# Reading a minibinder interface on NusB

The binder covers a mostly helical surface of NusB, a transcription antitermination factor from Metamycoplasmataceae. Methionines, leucines and aromatic rings make much of this patch hydrophobic, while acidic side chains and a few basic ones offer polar partners.

Target sequence: MSSGIENYSIRRLMRTMVVMVVYEYELLSENIVANKIFQDDKFNDLFDYKKIRIKNKNQFLNEQLQIILTIEKNYDTFKKMIIKHIRNDWSWSRLDPLIRSMLLCASVELWKLDIGIVTNEYVEIAKDFIPDNESYKFINIIIEKIGKEYHEFKQKRNQTN

Starting minibinder, 63 residues: MLKRITRNPLDALDQKGPGPGAEEYLRLRRAALEVMERIDDSDDPIADLATLARLFRKLERVR

Backbone model:
């Protein structure tokens, strides 16, 4: 990453890589089987990018693996959460598979990261990947709604003081 | 590494077959492969991934 107008963020690249992995499964309409990915050693190759020197390679690998594992384990839950916030005349299968991938990945990250961080990261990925003026706004809205539900759930469980 | 990640969606598209628009599919597929061949050495890998994503969406729609 030695040229261009702005240096890319390594975290943004790592997120984009996970989005592409999930995108494959959404294109196939097949269930993610994370154990087969890890047993095939293909995921370790995801971080063997020759131009990137990653100090915390194992940490990034673990974070990426956790996103994929969480989607595999909770796919229907995330799908239902996302559908809850889209228009009634839209269905999961009519959403662009790439948008589905971004929303699935973002839904996982909202468990651990602030809504603002997740929104910014995935909106910027969407702007890069989908050259229209509507898709990133849609993604923004859905991520914020899911994040607010997580926040409300956490507040109800921690009603002290 | 990036070449392998970007190849997986292309392989998924290929499994469904090219359909009646095979000539346009093959043209778009060739364009995607050209980006994939250089992506591990890219100076701006996020931009190249975005280019591939746009090509993959066109491939999906042409099929």

Every structure and outcome here is a computed prediction, and no binding has been measured.

The starting binder engages mainly through helices 1 and 3. Helix 1 runs across target M17, Y23, E24, L27 and L28, while helix 3 stretches from target L13 past F129 to D96. Each mutant is compared with the current lead, initially this starting design. Mutations always refer to the binder, and target residues are labelled as such.

## L49→K

For the binder carrying L49→K, predicted association is strongly disfavored relative to the current lead. L49, on helix 3, rests against target T16 and F129, and with lysine there the binder has no reliable placement. Burying a charge beside a phenyl ring, with no acid to pair with, is a likely cost.

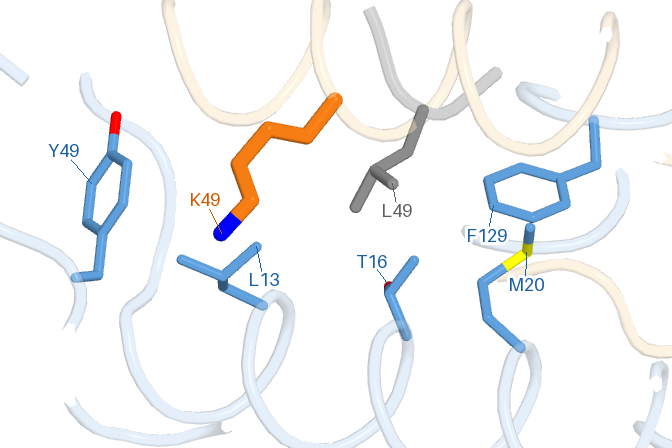
L49→K is overlaid on the earlier pose near target T16, M20 and F129, with the old side chain gray, the new one orange and target residues blue. Each close-up shows one of several predicted models, with close polar atoms joined by dashes; the text counts only contacts that most of the models share.

## R54→M

The expected effect of R54→M on affinity is highly detrimental. R54, on helix 3, hydrogen-bonds to the backbone of target D128 and leans on target P131; the mutant's position is uncertain. Methionine retains a long, flexible chain but cannot donate that hydrogen bond, which suggests that arginine's polar tip matters.

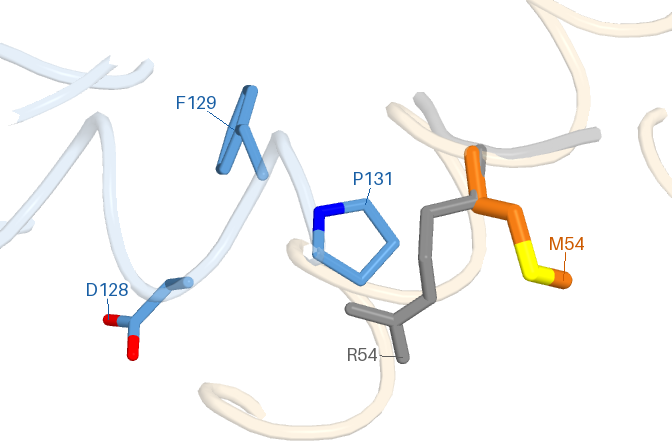
R54→M is superimposed on the earlier pose beside target D128, F129 and P131.

## R4→E/S42→V/F56→Y

My read on the prediction for R4→E/S42→V/F56→Y is a loss in affinity. In the lead, R4 on helix 1 forms a salt bridge with target D45, the loop backbone at S42 hydrogen-bonds to target Y49, and F56 on helix 3 lies against target M20 and Y23. The mutant yields no trustworthy complex. Reversing a charge beside an aspartate could hurt, as could adding a hydroxyl to a hydrophobic contact, but these effects cannot be separated.

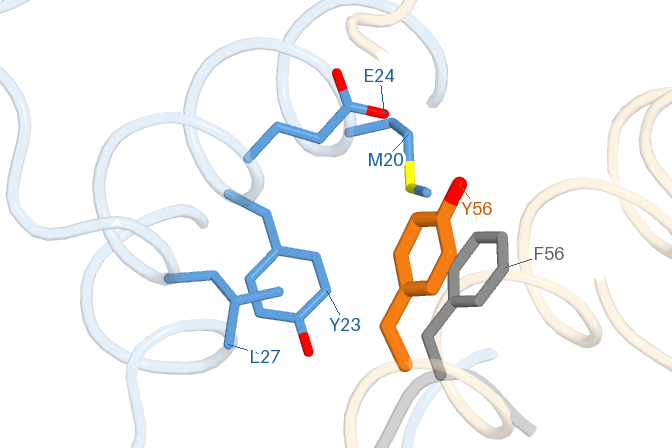
F56→Y is shown with target M20, Y23, E24 and L27.

## D40→E/D41→E

When binding is modelled for D40→E/D41→E, the result is a loss relative to the current lead. In this binder loop, D40 grazes target Y49 and the backbone of D41 hydrogen-bonds to target K51. Both mutations preserve charge, yet the docking becomes uncertain. Aspartate often stabilizes turns, so the longer glutamates may alter the loop's shape.

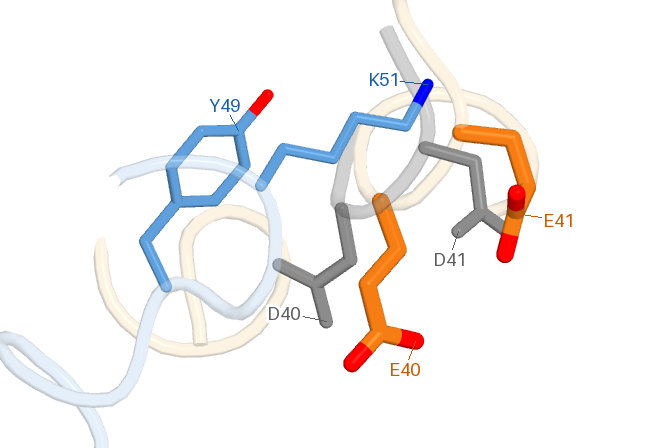
D40→E/D41→E appears beside target Y49 and K51.

## A53→F/E60→I

A53→F/E60→I severely impairs predicted binding. On helix 3, A53 sits against target F129, and E60 against target L27 and P97. No convincing arrangement emerges for the mutant. A phenyl ring may not fit where a methyl group did, though the branched isoleucine could equally be responsible.

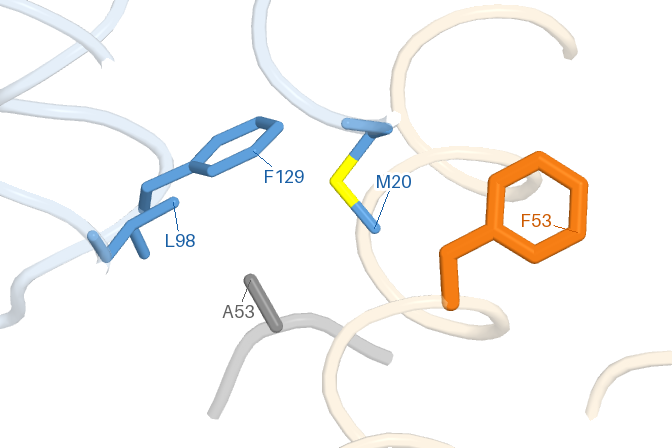
A53→F is overlaid on the earlier pose among target M20, L98 and F129.

## N8→R

For the binder carrying N8→R, predicted association is favored over the current lead. N8, on helix 1, touches and hydrogen-bonds to target E24. Arginine keeps the packing, forms salt bridges with target E24 and D41, and hydrogen-bonds to target Y25. Its reach and positive charge appear to suit this acidic patch, even though binder K16 loses its hydrogen bond to the backbone of target L27. This mutant becomes the current lead.

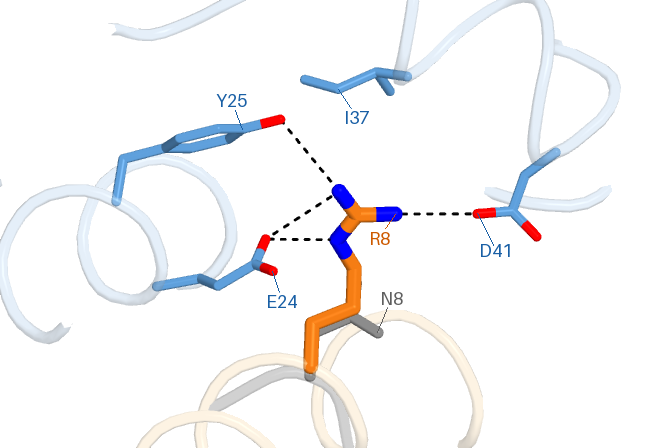
N8→R is shown with target E24, Y25, I37 and D41.

## R57→N

The expected effect of R57→N on affinity is detrimental. R57, on helix 3, makes a salt bridge with target D96 and lies along target L98 and I130. Asparagine only brushes target Y23 and D96, and binder R8 loses its hydrogen bond to target Y25. The short, neutral amide apparently replaces neither arginine's charge nor its hydrocarbon stem.

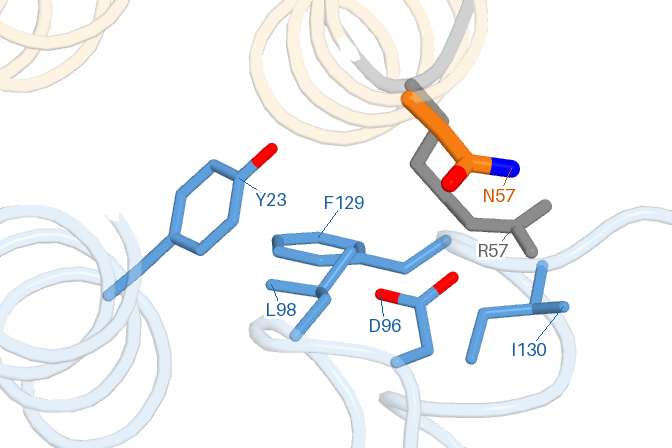
R57→N appears among target Y23, D96, L98 and I130.

## F56→V/R61→N

I read the prediction for F56→V/R61→N as a large loss in affinity. On helix 3, F56 covers target M20 and Y23, whereas R61 scarcely reaches target D96. The mutant cannot be placed with confidence. Removing the aromatic ring is the more obvious suspect, because valine fills much less space, but neither mutation is tested alone.

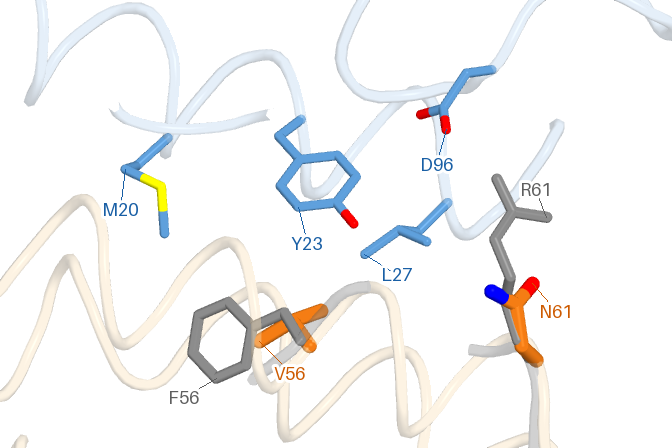
F56→V/R61→N is shown with target M20, Y23, L27 and D96.

## I5→F/F56→L/E60→S

Modelled binding for I5→F/F56→L/E60→S falls far below that of the current lead. I5, on helix 1, nestles among target M17, V21, L46 and F47. F56 meets target M20 and Y23, and E60 meets target L27 and P97. The mutant has no dependable pose. Crowding at position 5 and lost packing at 56 or 60 are all plausible causes.

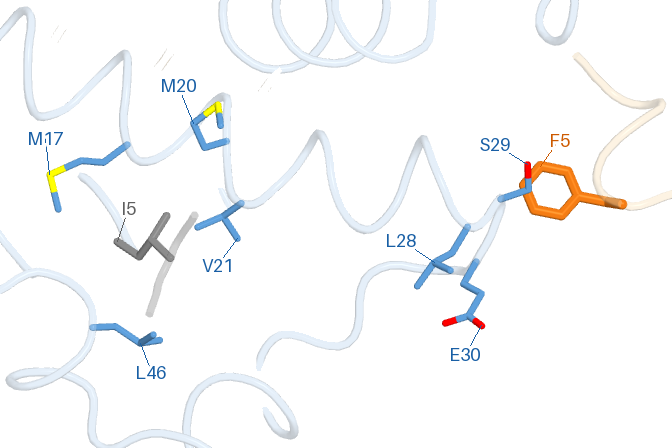
I5→F is superimposed on the earlier pose near target M17, M20, V21 and L46.

## P45→Y/L49→A/E60→K

P45→Y/L49→A/E60→K sharply weakens predicted binding. In the lead's helix 3, P45 contacts target L13 and Y49, L49 contacts target T16 and F129, and E60 lies near the like charge of target D96. Lysine might relieve that repulsion, but the mutant's placement is unresolved. Any benefit could be swamped by shrinking L49, replacing proline with a bulky ring, or disturbing E60's packing.

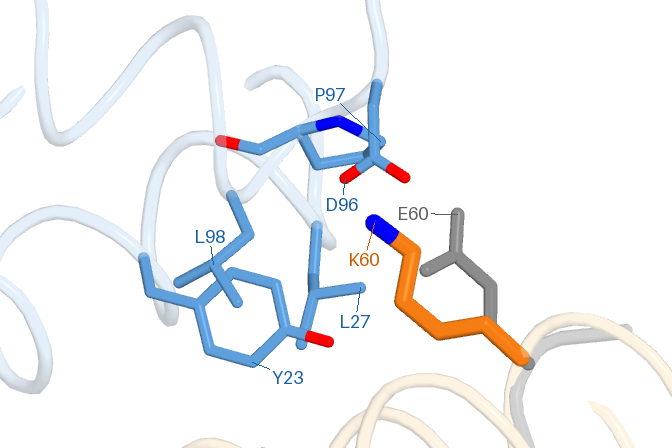
E60→K is overlaid on the earlier pose beside target L27, D96 and P97.

## E60→V

With E60→V alone, predicted association is strongly disfavored relative to the current lead. The binder adopts a different pose, in which valine merely skims target M20, Y23, L98 and F129, and the contacts this position made with target L27 and P97 are gone. Despite the nearby target D96, glutamate seems to help seat helix 3. That fits the losses in the combinations containing isoleucine, serine or lysine here.

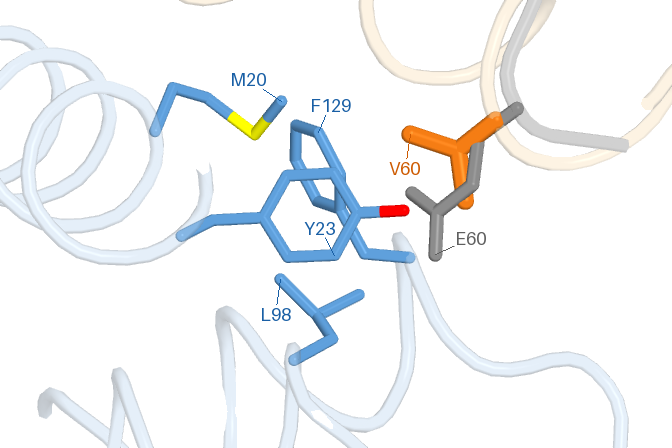
E60→V is shown near target M20, Y23, L98 and F129, with the old binder laid onto the new pose.

## L49→I

The computed effect of L49→I on affinity is highly detrimental. Leucine's fit against target T16 and F129 gives way to an ill-defined complex. Isoleucine is just as large and also hydrophobic, but it branches closer to the backbone. Together with the lysine and alanine mutants, this suggests that the site depends on leucine's shape as well as its nonpolar character.

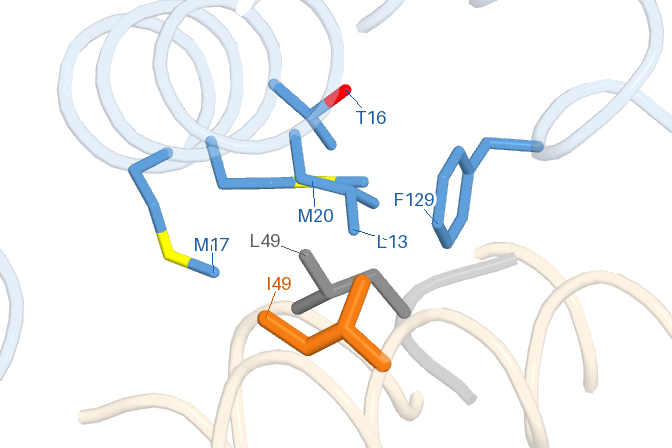
L49→I appears among target L13, T16, M17, M20 and F129.

## R7→E/M36→I

My read on the prediction for R7→E/M36→I is a gain in affinity. Neither position 7 on helix 1 nor position 36 on helix 2 consistently touches the target, before or after. Elsewhere, binder R8 gains packing against target L46 and gives up its salt bridge to target D41. These contacts do not explain the gain. Both mutations are carried into the current lead.

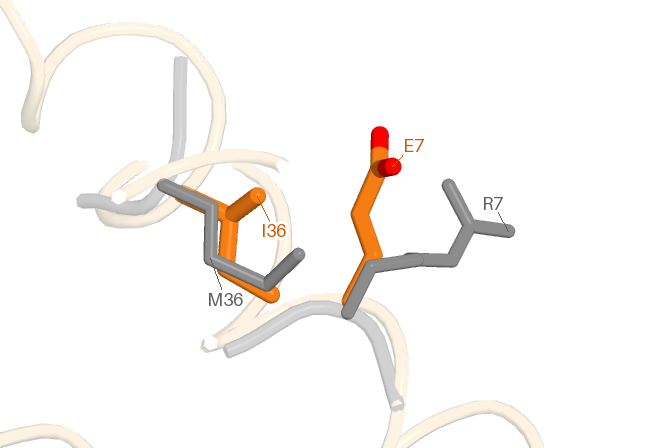
R7→E/M36→I is shown with no target residue close enough to draw.

## P9→V/G21→D/L59→M

When binding is modelled for P9→V/G21→D/L59→M, the result is a gain over the current lead. P9, on helix 1, contacts target Y23 and E24; valine keeps these and adds target M20. Position 21 in a loop and position 59 on helix 3 make no lasting target contact in either design.

Hydrogen bonds disappear between binder M1 and target L46, binder S42 and target K51, and binder E60 and target Y23. The added hydrophobic packing may outweigh them, although valine's contribution is not isolated. All three mutations join the current lead.

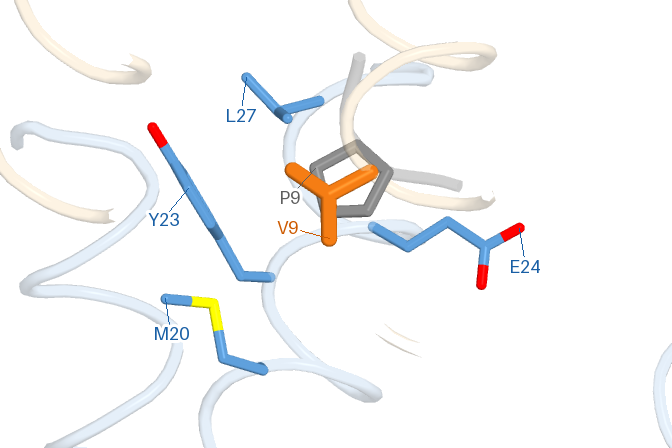
P9→V is shown with target M20, Y23, E24 and L27.

## K58→E

K58→E impairs predicted binding. Neither lysine nor glutamate at this helix 3 position holds a contact with the target, so the interface offers no direct explanation. Charge reversal might disturb the binder's own helices or make it less compatible with an acidic surface.

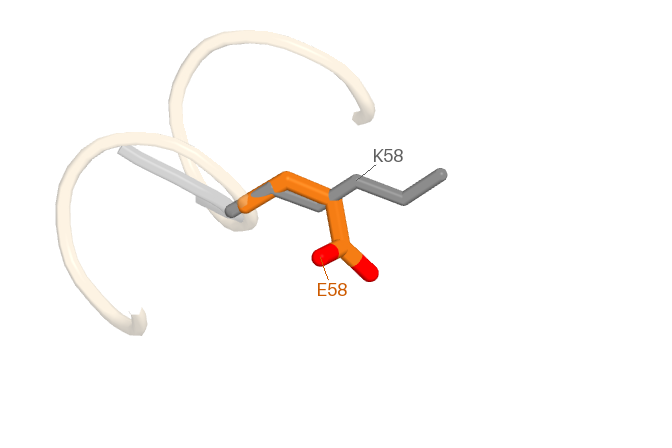
K58→E appears with no target residue within drawing range.

## L13→F

For the binder carrying L13→F, predicted association is strongly disfavored relative to the current lead. Both side chains reach target L27 from helix 1, but in the mutant binder V9 loses target M20 and binder E60 loses target L27. The larger ring may wedge neighboring contacts apart. The loss comes despite a salt bridge gained between binder R4 and target D40, and hydrogen bonds from binder K16 to the target L27 backbone and from the binder S42 backbone to target Y49.

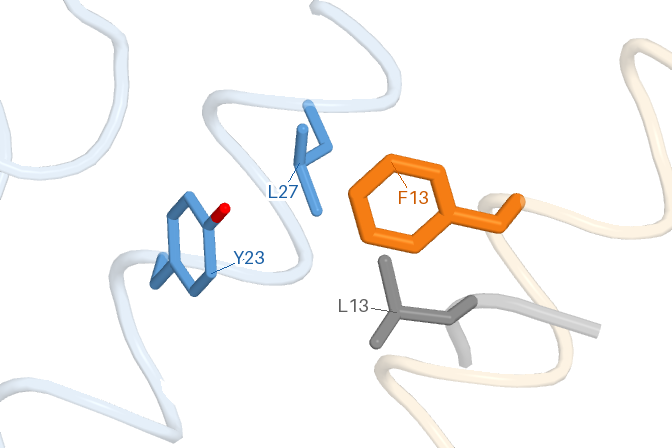
L13→F is shown beside target Y23 and L27.

## L26→A

The expected effect of L26→A on affinity is beneficial. Position 26 lies on helix 2 and has no persistent target contact with either side chain. The contacts leave the gain unexplained, though a smaller residue might let the binder's helices settle differently. The mutation is kept in the current lead.

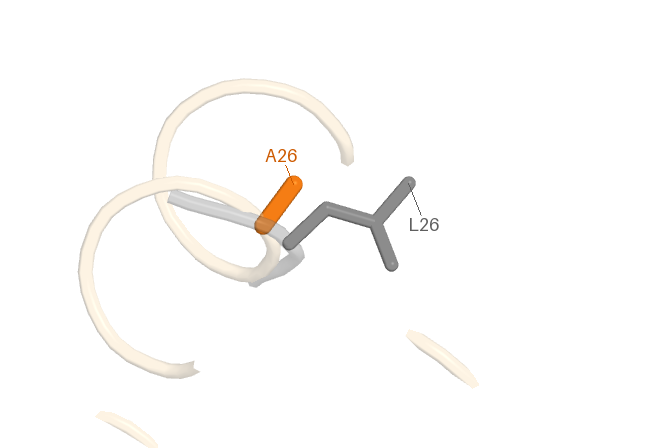
L26→A is shown with no target residue near enough to include.

## R8→L/D41→R/R63→I

I read the prediction for R8→L/D41→R/R63→I as a loss in affinity. Leucine at position 8 touches target E24 and I37 but forfeits arginine's salt bridge to target E24 and hydrogen bond to target Y25. Binder loop positions 41 and 63 lose their glancing contacts with target K51 and L27, respectively. Binder E60 gains a hydrogen bond to target Y23 but also sits close to the negative target D96. Losing R8's polar interactions is a plausible cause, though the other mutations may contribute.

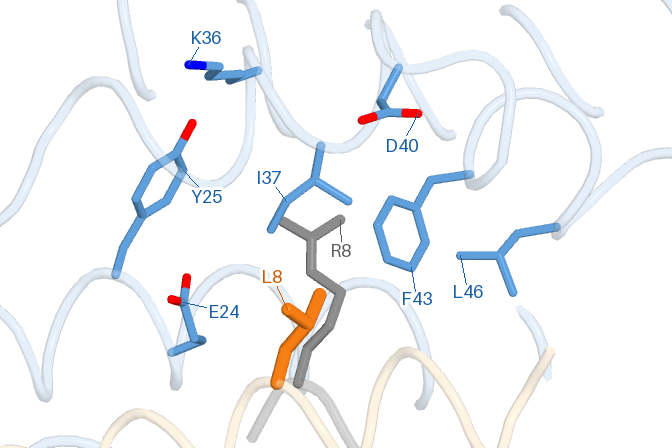
R8→L appears with target E24, Y25, I37 and L46.

## The design with R7→E/N8→R/P9→V/G21→D/L26→A/M36→I/L59→M

The best design overall is the lead obtained with L26→A. It has a confidently modelled interface and is predicted to bind far better than the start.

Final sequence: MLKRITERVLDALDQKGPGPDAEEYARLRRAALEVIERIDDSDDPIADLATLARLFRKMERVR

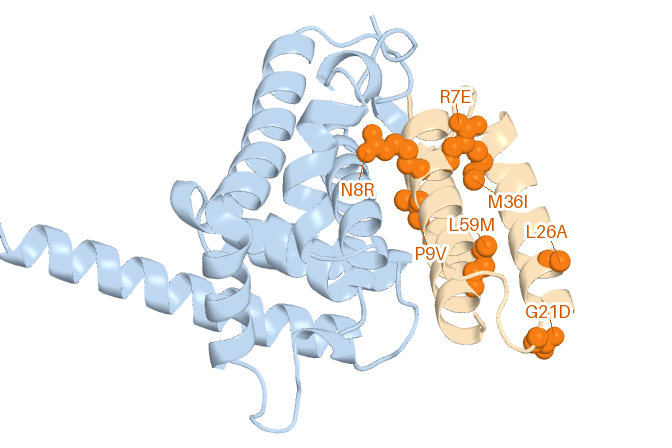
The whole final complex shows the target in pale blue and the binder in pale orange, with side chains that differ from the start as orange spheres.

## What this target wants from a binder

On helix 1, the predictions favor moderately sized hydrophobic residues: I5 among target M17, M20, V21, L46 and F47, V9 against target M20 and Y23, and L13 against target L27. Beside them, position 8 does best with a long, positive arginine that reaches target E24 and Y25.

On helix 3, they favor leucine at 49 against target T16, M20 and F129, arginine at 54 for the backbone of target D128, arginine at 57 for target D96, and glutamate at 60 against target L27 and P97. Small A53 and aromatic F56 also look worth keeping, although their evidence, like that for I5 and V9, comes only from combined mutations.

The predictions disfavor lysine or isoleucine at 49, an aromatic ring at 13, removing the arginines at 54 and 57, replacing E60, and reversing the charge at 58. They leave room for gains away from the interface, as with alanine at 26, provided the close fit of helices 1 and 3 is preserved.